The starting design is an antibody Fv against a DUF1330 domain-containing protein from Pseudomonadota. Structures and binding changes alike come from computational prediction, and nothing here is measured in a laboratory.

Target: MSAYVIMFRDSTHDPEGLKTYAELALRAPSAKIELVASSKLGRHRVLEGDTIEAAVILRFPEWEDALEWYESPEYQAARKHRLASGTFRAVLIEGMPAGAGE

Starting design: VH: EVQLQQSGPELVKPGASVKMSCKASGYTFTDYHMHWNKQSHGKSLEWIGYIDPDDDYTGYNHKFKGKATLTVDKSSSTAYMDVRTLTSEDSAVYYCGRSKHLILDYWGQGTTLTVSS VL: DVLMTQTPLSLPVSLGDQASISCRSSQTVLSPFSDYLLEWYLQKPGQSPKLLIYKVSNRASGVPDRFSGSGSGTDFTLKISRVEAEDLGVYYCFQSVKLPFTFGGGTKLEIK

A model of the two together, with the target as the first chain:
């Protein structure tokens, strides 16, 4: 079953650190990542709760693929820069089975 | 003044290897990644890979994995590319280029490689 | 691999004309970790490529303001408001969002 990482950037205090994060994140295996939605590609509107700066939704073919990426040494090294540079929330959600609700 | 000075032209026989260089000056070598690109005569550019001089991390185009090897010497601020098992398809101009935050902002003058029997 | 398709392949112009070059990517060049990473390079005859535009629309240092870049998603455009002789050469778009990084096939700007 597919899986989704939903990530919010709530605030940034070190924009240069986020550039370092982005550069290092490319080292992680990303062939299975599909960018499904990005607030930079389109619009976003906060319907409830606190404001956000940006959001992305990433799709993976399977739950284990998302964990393999997130837990990889390369991504974890990049992640340290992301967490040092701003405030984020991220959640992994299992997708629906193929054909379910379609 | 930023400079990327590449080694001179190479004429080699099929089956050999060649190691070309890119000497950097005018900036802090370890602050930038170094990229290599191939341009066959009359054709577009093809990205080969990059190396981070700070920790020797390399990222390769899968088409060049096993064909090209990227290294650096921090003490001389020089990047190297070794191309092995040469064929006529390897004849091209090869460019080094530096990047910060994945933007290649400066390129060397190119090294012409001719593989001929 | 992200395929970068440039049109036209050859663009004959008269000096002083406006020129427009298109680049289309087979998938978005918006980084999931950063920004759009779409660059434009000019390779003049006998020279190495030089950076003109980075991140879609930002002019590199020393690039005249007659060059402008625009676009989003998968469709990008480089415009030259008034072509000068020094602008002749081959223009390449480039993405550095997904490995392997890829160039477009090039657009040759030439005098008709």
């Amino acid at each position: 079953m597919s899986a989704y990482v939903i990530m919010f950037r709530d605030s940034t205090h070190d924009p240069e650190g986020l550039k370092t994060y982005a550069e290092l994140a490319l080292r992680a295996p990303s062939a299975k990542i599909e960018l499904v939605a990005s607030s930079k590609l389109g619009r976003h509107r906060v319907l409830e709760g606190d404001t956000i700066e940006a959001a992305v939704i990433l799709r993976f073919p399977e739950w284990e693929d998302a964990l393999e990426w997130y837990e990889s040494p390369e991504y974890q090294a990049a992640r340290k820069h992301r967490l040092a540079s701003g405030t984020f929330r991220a959640v992994l959600i299992e997708g629906m089975p193929a054909g379910a609700g379609e | 003044e930023v400079q990327l000075q590449q080694s001179g032209p190479e004429l080699v026989k099929p089956g050999a290897s060649v190691k070309m260089s890119c000497k950097a000056s005018g900036y802090t070598f370890t602050d930038y990644h170094m990229h290599w690109n191939k341009q066959s005569h009359g054709k577009s550019l093809e990205w080969i890979g990059y190396i981070d001089p700070d920790d020797d991390y390399t990222g390769y185009n899968h088409k060049f994995k096993g064909k090209a090897t990227l290294t650096v010497d921090k003490s001389s601020s020089t990047a190297y590319m070794d191309v092995r098992t040469l064929t006529s398809e390897d004849s091209a101009v090869y460019y080094c280029g530096r990047s910060k935050h994945l933007i290649l902002d400066y390129w060397g003058q190119g090294t012409t490689l001719t593989v001929s029997s | 691999d992200v395929l970068m398709t440039q049109t036209p392949l050859s663009l004959p112009v008269s000096l002083g004309d406006q020129a427009s070059i298109s680049c289309r990517s087979s998938q978005t060049v918006l980084s999931p970790f950063s920004d759009y990473l779409l660059e434009w390079y000019l390779q003049k005859p006998g020279q190495s490529p030089k950076l003109l535009i980075y991140k879609v629309s930002n002019r590199a240092s020393g690039v005249p303001d007659r060059f402008s870049g625009s676009g989003s998603g998968t469709d990008f455009t480089l415009k030259i408001s008034r072509v000068e002789a020094e602008d002749l050469g081959v223009y390449y778009c480039f993405q550095s969002v997904k490995l392997p990084f890829t160039f477009g096939g090039g657009t040759k700007l030439e005098i008709k």

Numbering is sequential along each chain. The heavy chain meets a helical stretch of the target. Heavy-chain D52 and D55 form salt bridges with target R27, with heavy-chain Y57 alongside. Heavy-chain H33, H101 and L102 gather around target E23, and H101 also reaches target E16 and K19.

Light-chain F33 nestles among target Y21, A22, A25 and W69, while light-chain F101 rests on target L26. Light-chain L30, S34, D35 and Y36 engage the region around target K40 and L41.

The first trial, heavy-chain L102A in CDR-H3, gives a weaker predicted binder than the starting design, which remains the running best. Leucine lies against target E23 and L26 and makes a backbone hydrogen bond to E23. Alanine only grazes both and loses the bond, suggesting that its methyl group is too short for this space.

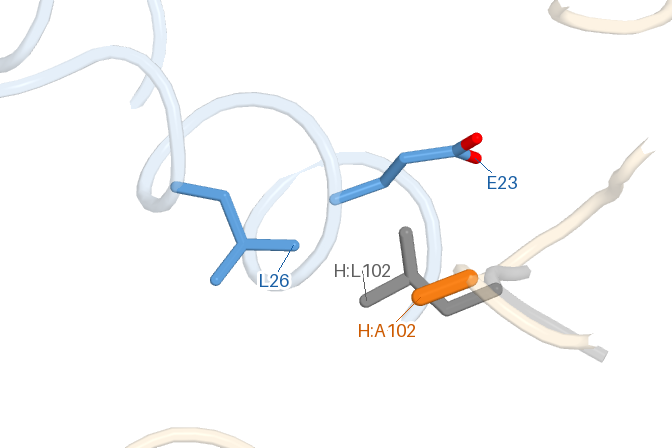
Heavy-chain L102A near target E23 and L26, with the old side chain in gray, the new one in orange and target residues in blue. Only one of the repeated predictions is pictured each time, with dashes for its possible hydrogen bonds; the description keeps to bonds found in a majority of the models.

With light-chain T28R in CDR-L1, the antibody is predicted to bind about as tightly as the running best. Threonine has no steady contact, and arginine merely brushes target L41. Light-chain P32 gains contact with target L58, to no evident benefit, so T28 stays.

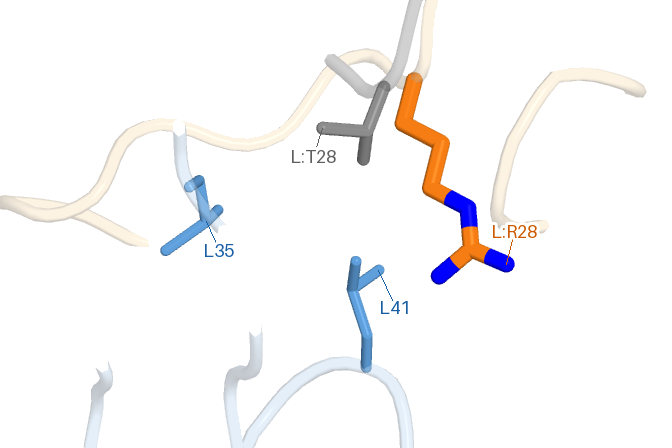
Light-chain T28R with target L35 and L41.

Combining heavy-chain H33L and D56G with light-chain V97S and L99I seems to help predicted binding. Leucine sits against target E23 as histidine did, and heavy-chain position 56 makes no lasting contact either way. Both light-chain positions still just skim target L26, while heavy-chain L102 loses its backbone hydrogen bond to E23. These contacts do not explain the gain, and no single mutation can take the credit. All four are carried forward as the new running best.

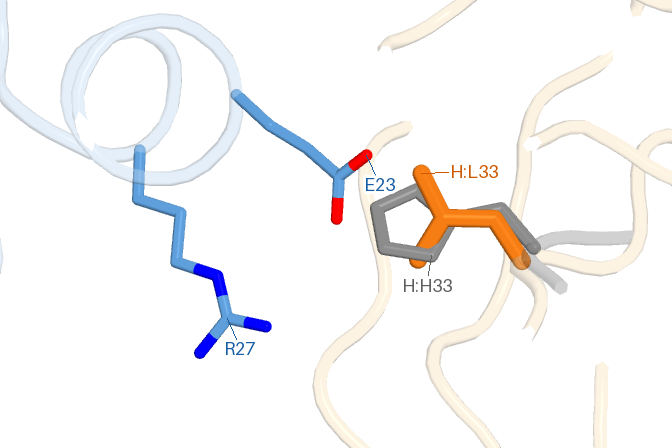
Heavy-chain H33L with target E23 and R27.

Light-chain I99T in CDR-L3 is predicted to be affinity-neutral. Isoleucine only grazes target L26, and the smaller, polar threonine has no steady contact. So marginal a touch apparently contributes little, and I99 stays.

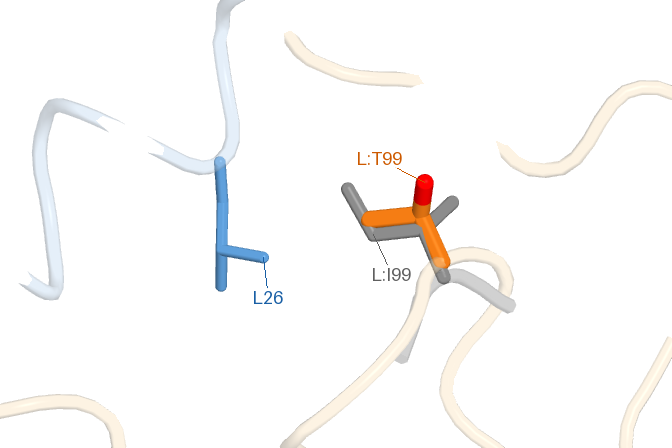
Light-chain I99T beside target L26.

As a variant of the running best, heavy-chain L102I is a weaker predicted binder and is dropped. Both side chains lie against target E23 and L26, so the contacts show no cause. Isoleucine branches closer to the backbone, and together with the alanine result this suggests that the site favors leucine's shape as well as its size.

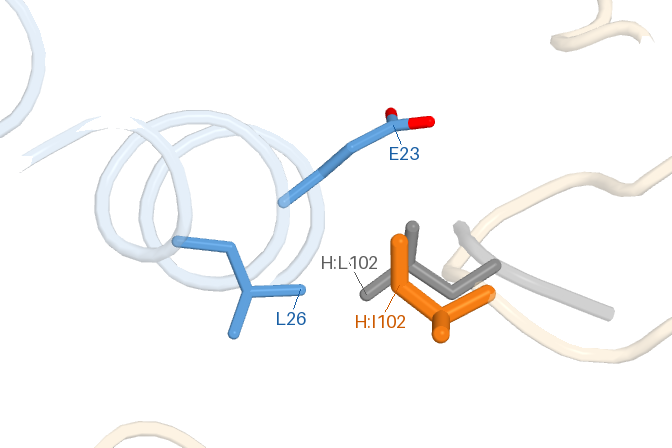
Heavy-chain L102I with target E23 and L26.

The light-chain D35N variant is expected to bind much less tightly than the running best and is set aside. The salt bridge to target K40 gives way to a neutral hydrogen bond and close contact, and neighboring light-chain S34 loses its backbone hydrogen bond to K40. Asparagine is nearly the same size as aspartate, so the negative charge is probably what matters.

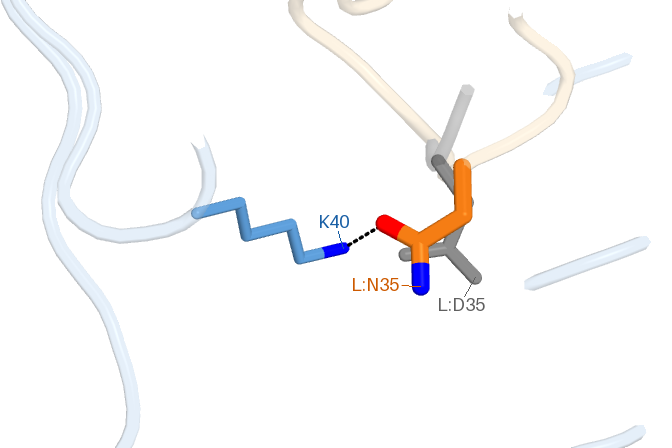
Light-chain D35N beside target K40.

Heavy-chain H101D with light-chain S34G, Y36F and I99L seems to hurt predicted binding badly, and none is kept. In the running best, these positions meet the target's E16 to E23 stretch, K40, L41 and, faintly, L26, respectively. The variant cannot be placed reliably, so its contacts are unknown. An aspartate near target E16 and E23 could be repelled, but the trial does not isolate that effect.

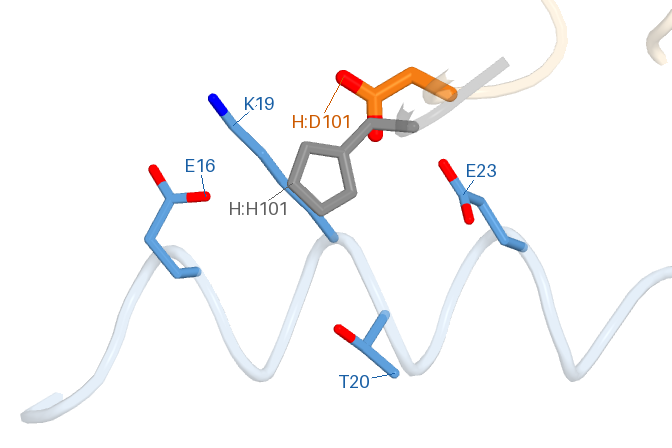
Heavy-chain H101D with target E16, K19, T20 and E23.

Light-chain F101L in CDR-L3 is predicted to be strongly affinity-reducing and is discarded. Phenylalanine rests on target L26, which leucine scarcely reaches. Light-chain F33 also trades target Y21, A22 and A25 for M7 and F8, and light-chain T28 picks up target L41. The broad ring may therefore help seat the whole light chain.

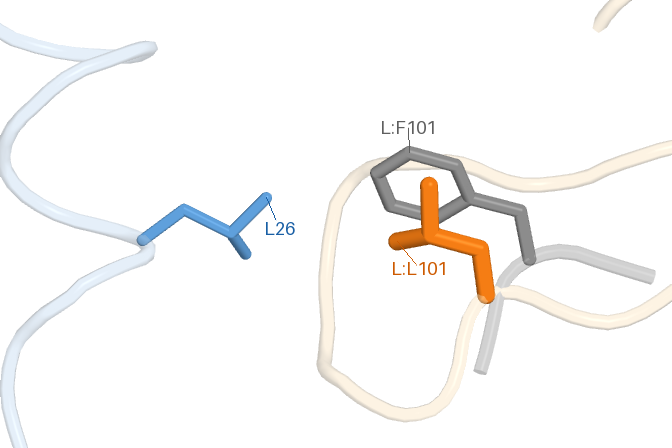
Light-chain F101L beside target L26.

Heavy-chain L33S and Y57Q with light-chain F33M and Y36W make a far weaker predicted binder than the running best, which stands. The original residues cover target E23, R27, the pocket by Y21, and L41, respectively. No trustworthy binding mode emerges. Losing two aromatic rings while enlarging another may spoil the fit, though the blame cannot be divided.

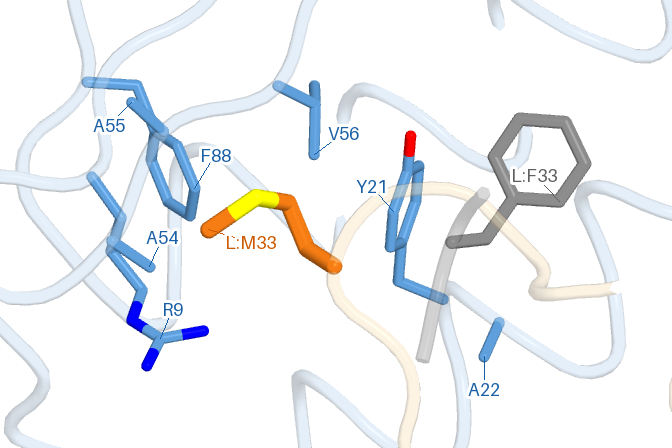
Light-chain F33M, laid onto the earlier design's pose, with target R9, Y21, A22, V56 and F88 among the residues drawn.

With heavy-chain L33V, D52G and L102D plus light-chain D35Y, the antibody is expected to bind far less tightly, and the set is dropped. Its position on the target is uncertain. The mutations remove acids paired with target R27 and K40, shorten a side chain against E23, and put a negative charge where leucine met E23 and L26. Any of these could contribute.

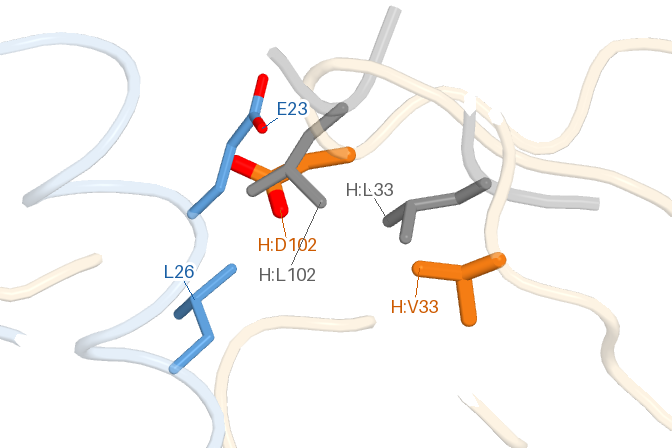
Heavy-chain L102D and L33V with target E23 and L26.

Light-chain I99L seems not to matter for predicted binding, so I99 remains. Both isomers only brush target L26. As with threonine, the position looks tolerant, and restoring the starting leucine suggests that L99I contributed little to the earlier gain.

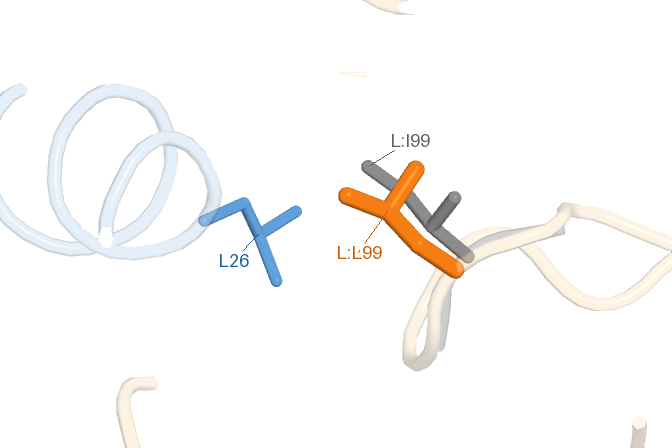
Light-chain I99L beside target L26.

Heavy-chain D52N and Y57R with light-chain L30K and Y36W are predicted to be sharply affinity-reducing and are not kept. The heavy-chain pair originally engages target R27, light-chain L30 lies against target L35, K40 and L41, and light-chain Y36 adjoins L41. The new arrangement is unresolved, but removing an acid and adding positive charges near R27 and K40 plausibly causes repulsion.

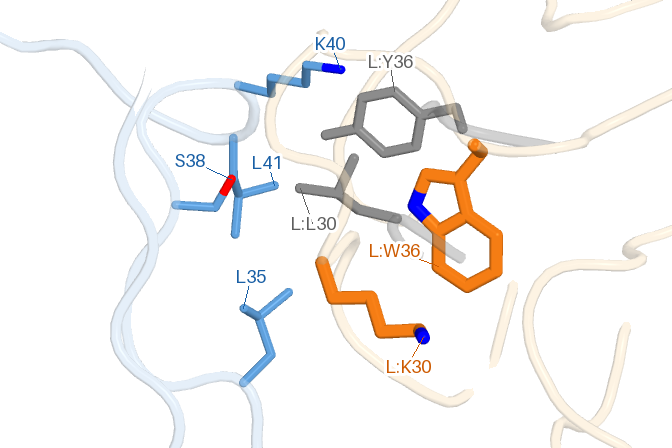
Light-chain L30K and Y36W, laid onto the earlier design's pose, with target L35, S38, K40 and L41.

Heavy-chain Y57V and H101F with light-chain L30E and Y36F yield a much weaker predicted binder than the running best, which again stands. No dependable placement is found. Valine offers target R27 less surface than tyrosine, phenylalanine cannot make histidine's hydrogen bond to target E16, and glutamate brings charge to the hydrophobic target L35 and L41. Their separate costs are unknown.

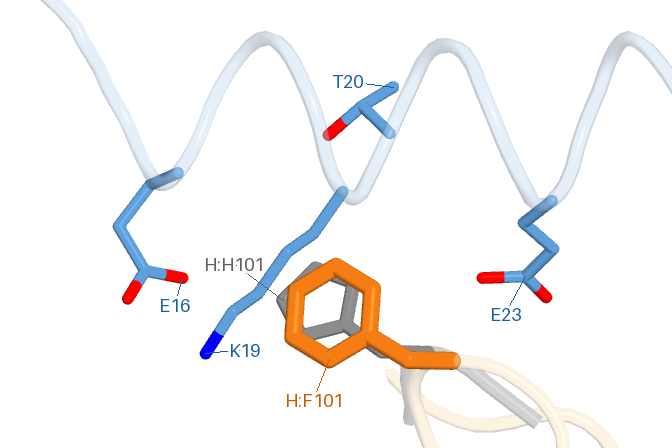
Heavy-chain H101F with target E16, K19, T20 and E23.

The variant carrying heavy-chain L33F and L102E with light-chain L30F and F33L is predicted to bind far less tightly and is discarded. Its contacts cannot be established. Glutamate may repel target E23, while the other mutations resize side chains that fit against target E23, the L35 patch and the Y21 pocket. Staying hydrophobic need not preserve a fit.

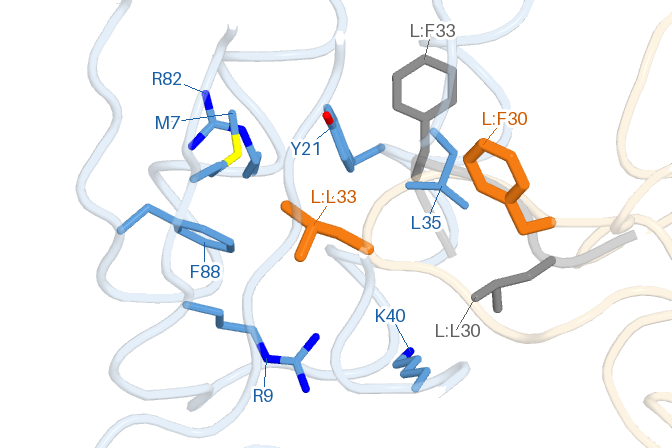
Light-chain F33L and L30F, laid onto the earlier design's pose, with target M7, R9, Y21, L35, K40, R82 and F88.

Heavy-chain Y57D with light-chain S34D, D35N and S96P seems to hurt predicted binding severely, and none is retained. These positions originally meet target R27, K40 and, lightly, L26, but the variant has no reliable placement. D35N is already very costly alone, and the combination with a new aspartate next door evidently fails to rescue it.

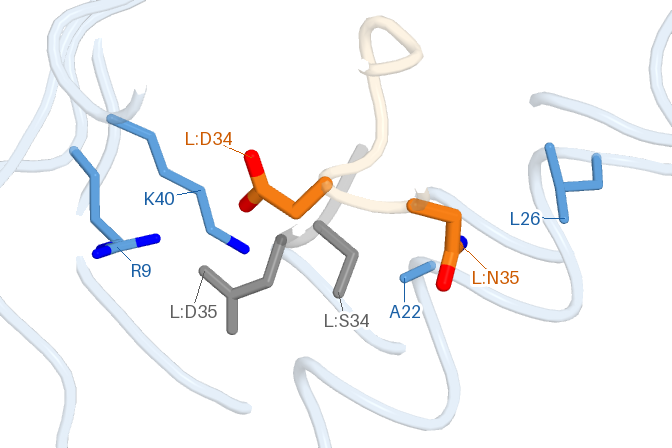
Light-chain S34D and D35N with target R9, A22, L26 and K40.

Heavy-chain H101T with light-chain L30F, S34V and D35I is predicted to be strongly affinity-reducing, leaving the running best unchanged. How it would sit is unclear. Besides altering the histidine by target E16 and K19, it replaces K40's polar partners with hydrophobic residues and enlarges the leucine beside them. Losing the salt bridge is a likely contributor.

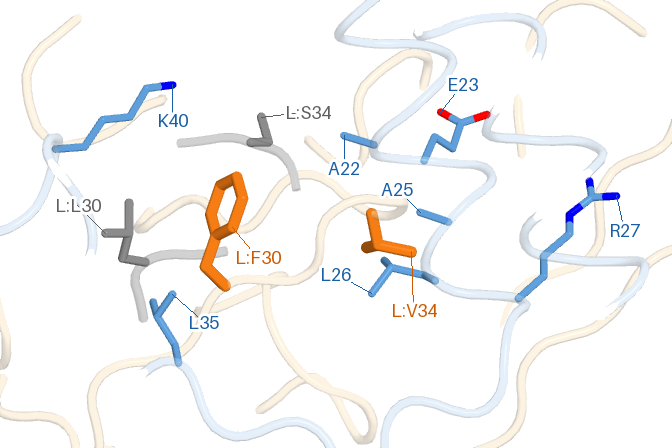
Light-chain L30F and S34V, laid onto the earlier design's pose, with target L26, L35 and K40 among the residues drawn.

As a variant of the running best, heavy-chain H101G is a stronger predicted binder and takes its place. Glycine gives up histidine's hydrogen bond to target E16 and its contact with K19, but keeps the backbone hydrogen bond to E23. Light-chain I99 now settles against target L26, light-chain F33 loses target A22, and light-chain K55 no longer sits close to the like-charged K19. Removing the side chain may let the antibody settle with less repulsion, outweighing the lost contacts.

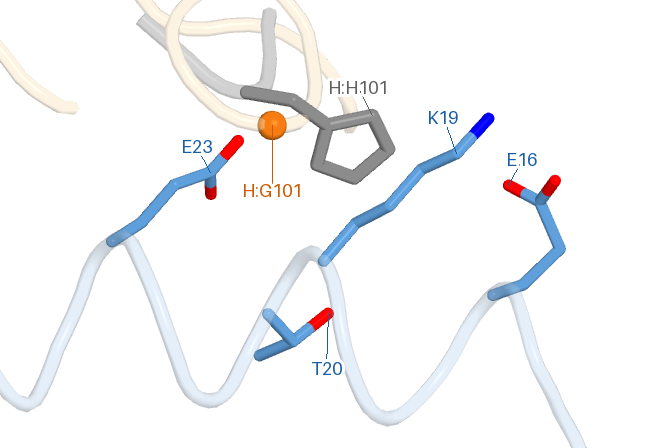
Heavy-chain H101G with target E16, K19, T20 and E23.

The overall best carries heavy-chain H33L, D56G and H101G with light-chain V97S and L99I. Its interface is modelled with confidence, and it is predicted to bind far better than the starting design.

Final design: VH: EVQLQQSGPELVKPGASVKMSCKASGYTFTDYLMHWNKQSHGKSLEWIGYIDPDDGYTGYNHKFKGKATLTVDKSSSTAYMDVRTLTSEDSAVYYCGRSKGLILDYWGQGTTLTVSS VL: DVLMTQTPLSLPVSLGDQASISCRSSQTVLSPFSDYLLEWYLQKPGQSPKLLIYKVSNRASGVPDRFSGSGSGTDFTLKISRVEAEDLGVYYCFQSSKIPFTFGGGTKLEIK

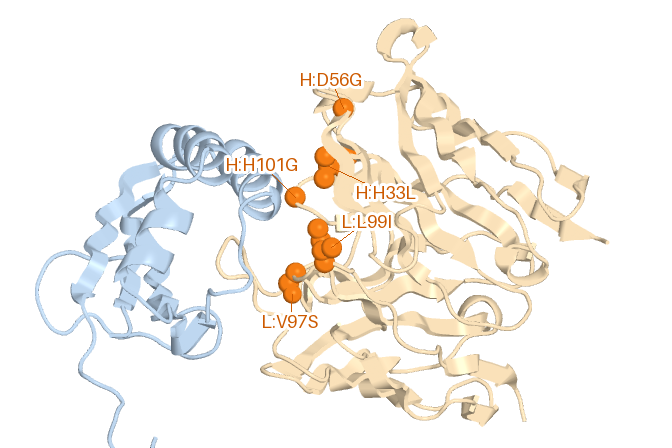
The whole final complex, with the target in pale blue, the antibody in pale orange and side chains that differ from the start as orange spheres.

The predictions favor a binder that pairs the target's positive charges and closely covers its hydrophobic surface. The clearest preferences are aspartate at light-chain 35 for target K40, phenylalanine at light-chain 101 for target L26, and leucine at heavy-chain 102 against target E23 and L26. At heavy-chain 101, glycine is favored over histidine, with the backbone supplying the bond to E23.

The modelled interface also uses heavy-chain D52, D55 and Y57 at target R27, heavy-chain L33 at E23, light-chain F33 in the Y21 pocket, and light-chain L30 and Y36 around L41, although none is tested alone. Light-chain 28 and 99 tolerate the substitutions tried. The predictions argue against neutralizing K40's partner, shrinking or reshaping the side chains that cover L26 most closely, and changing several established contacts at once.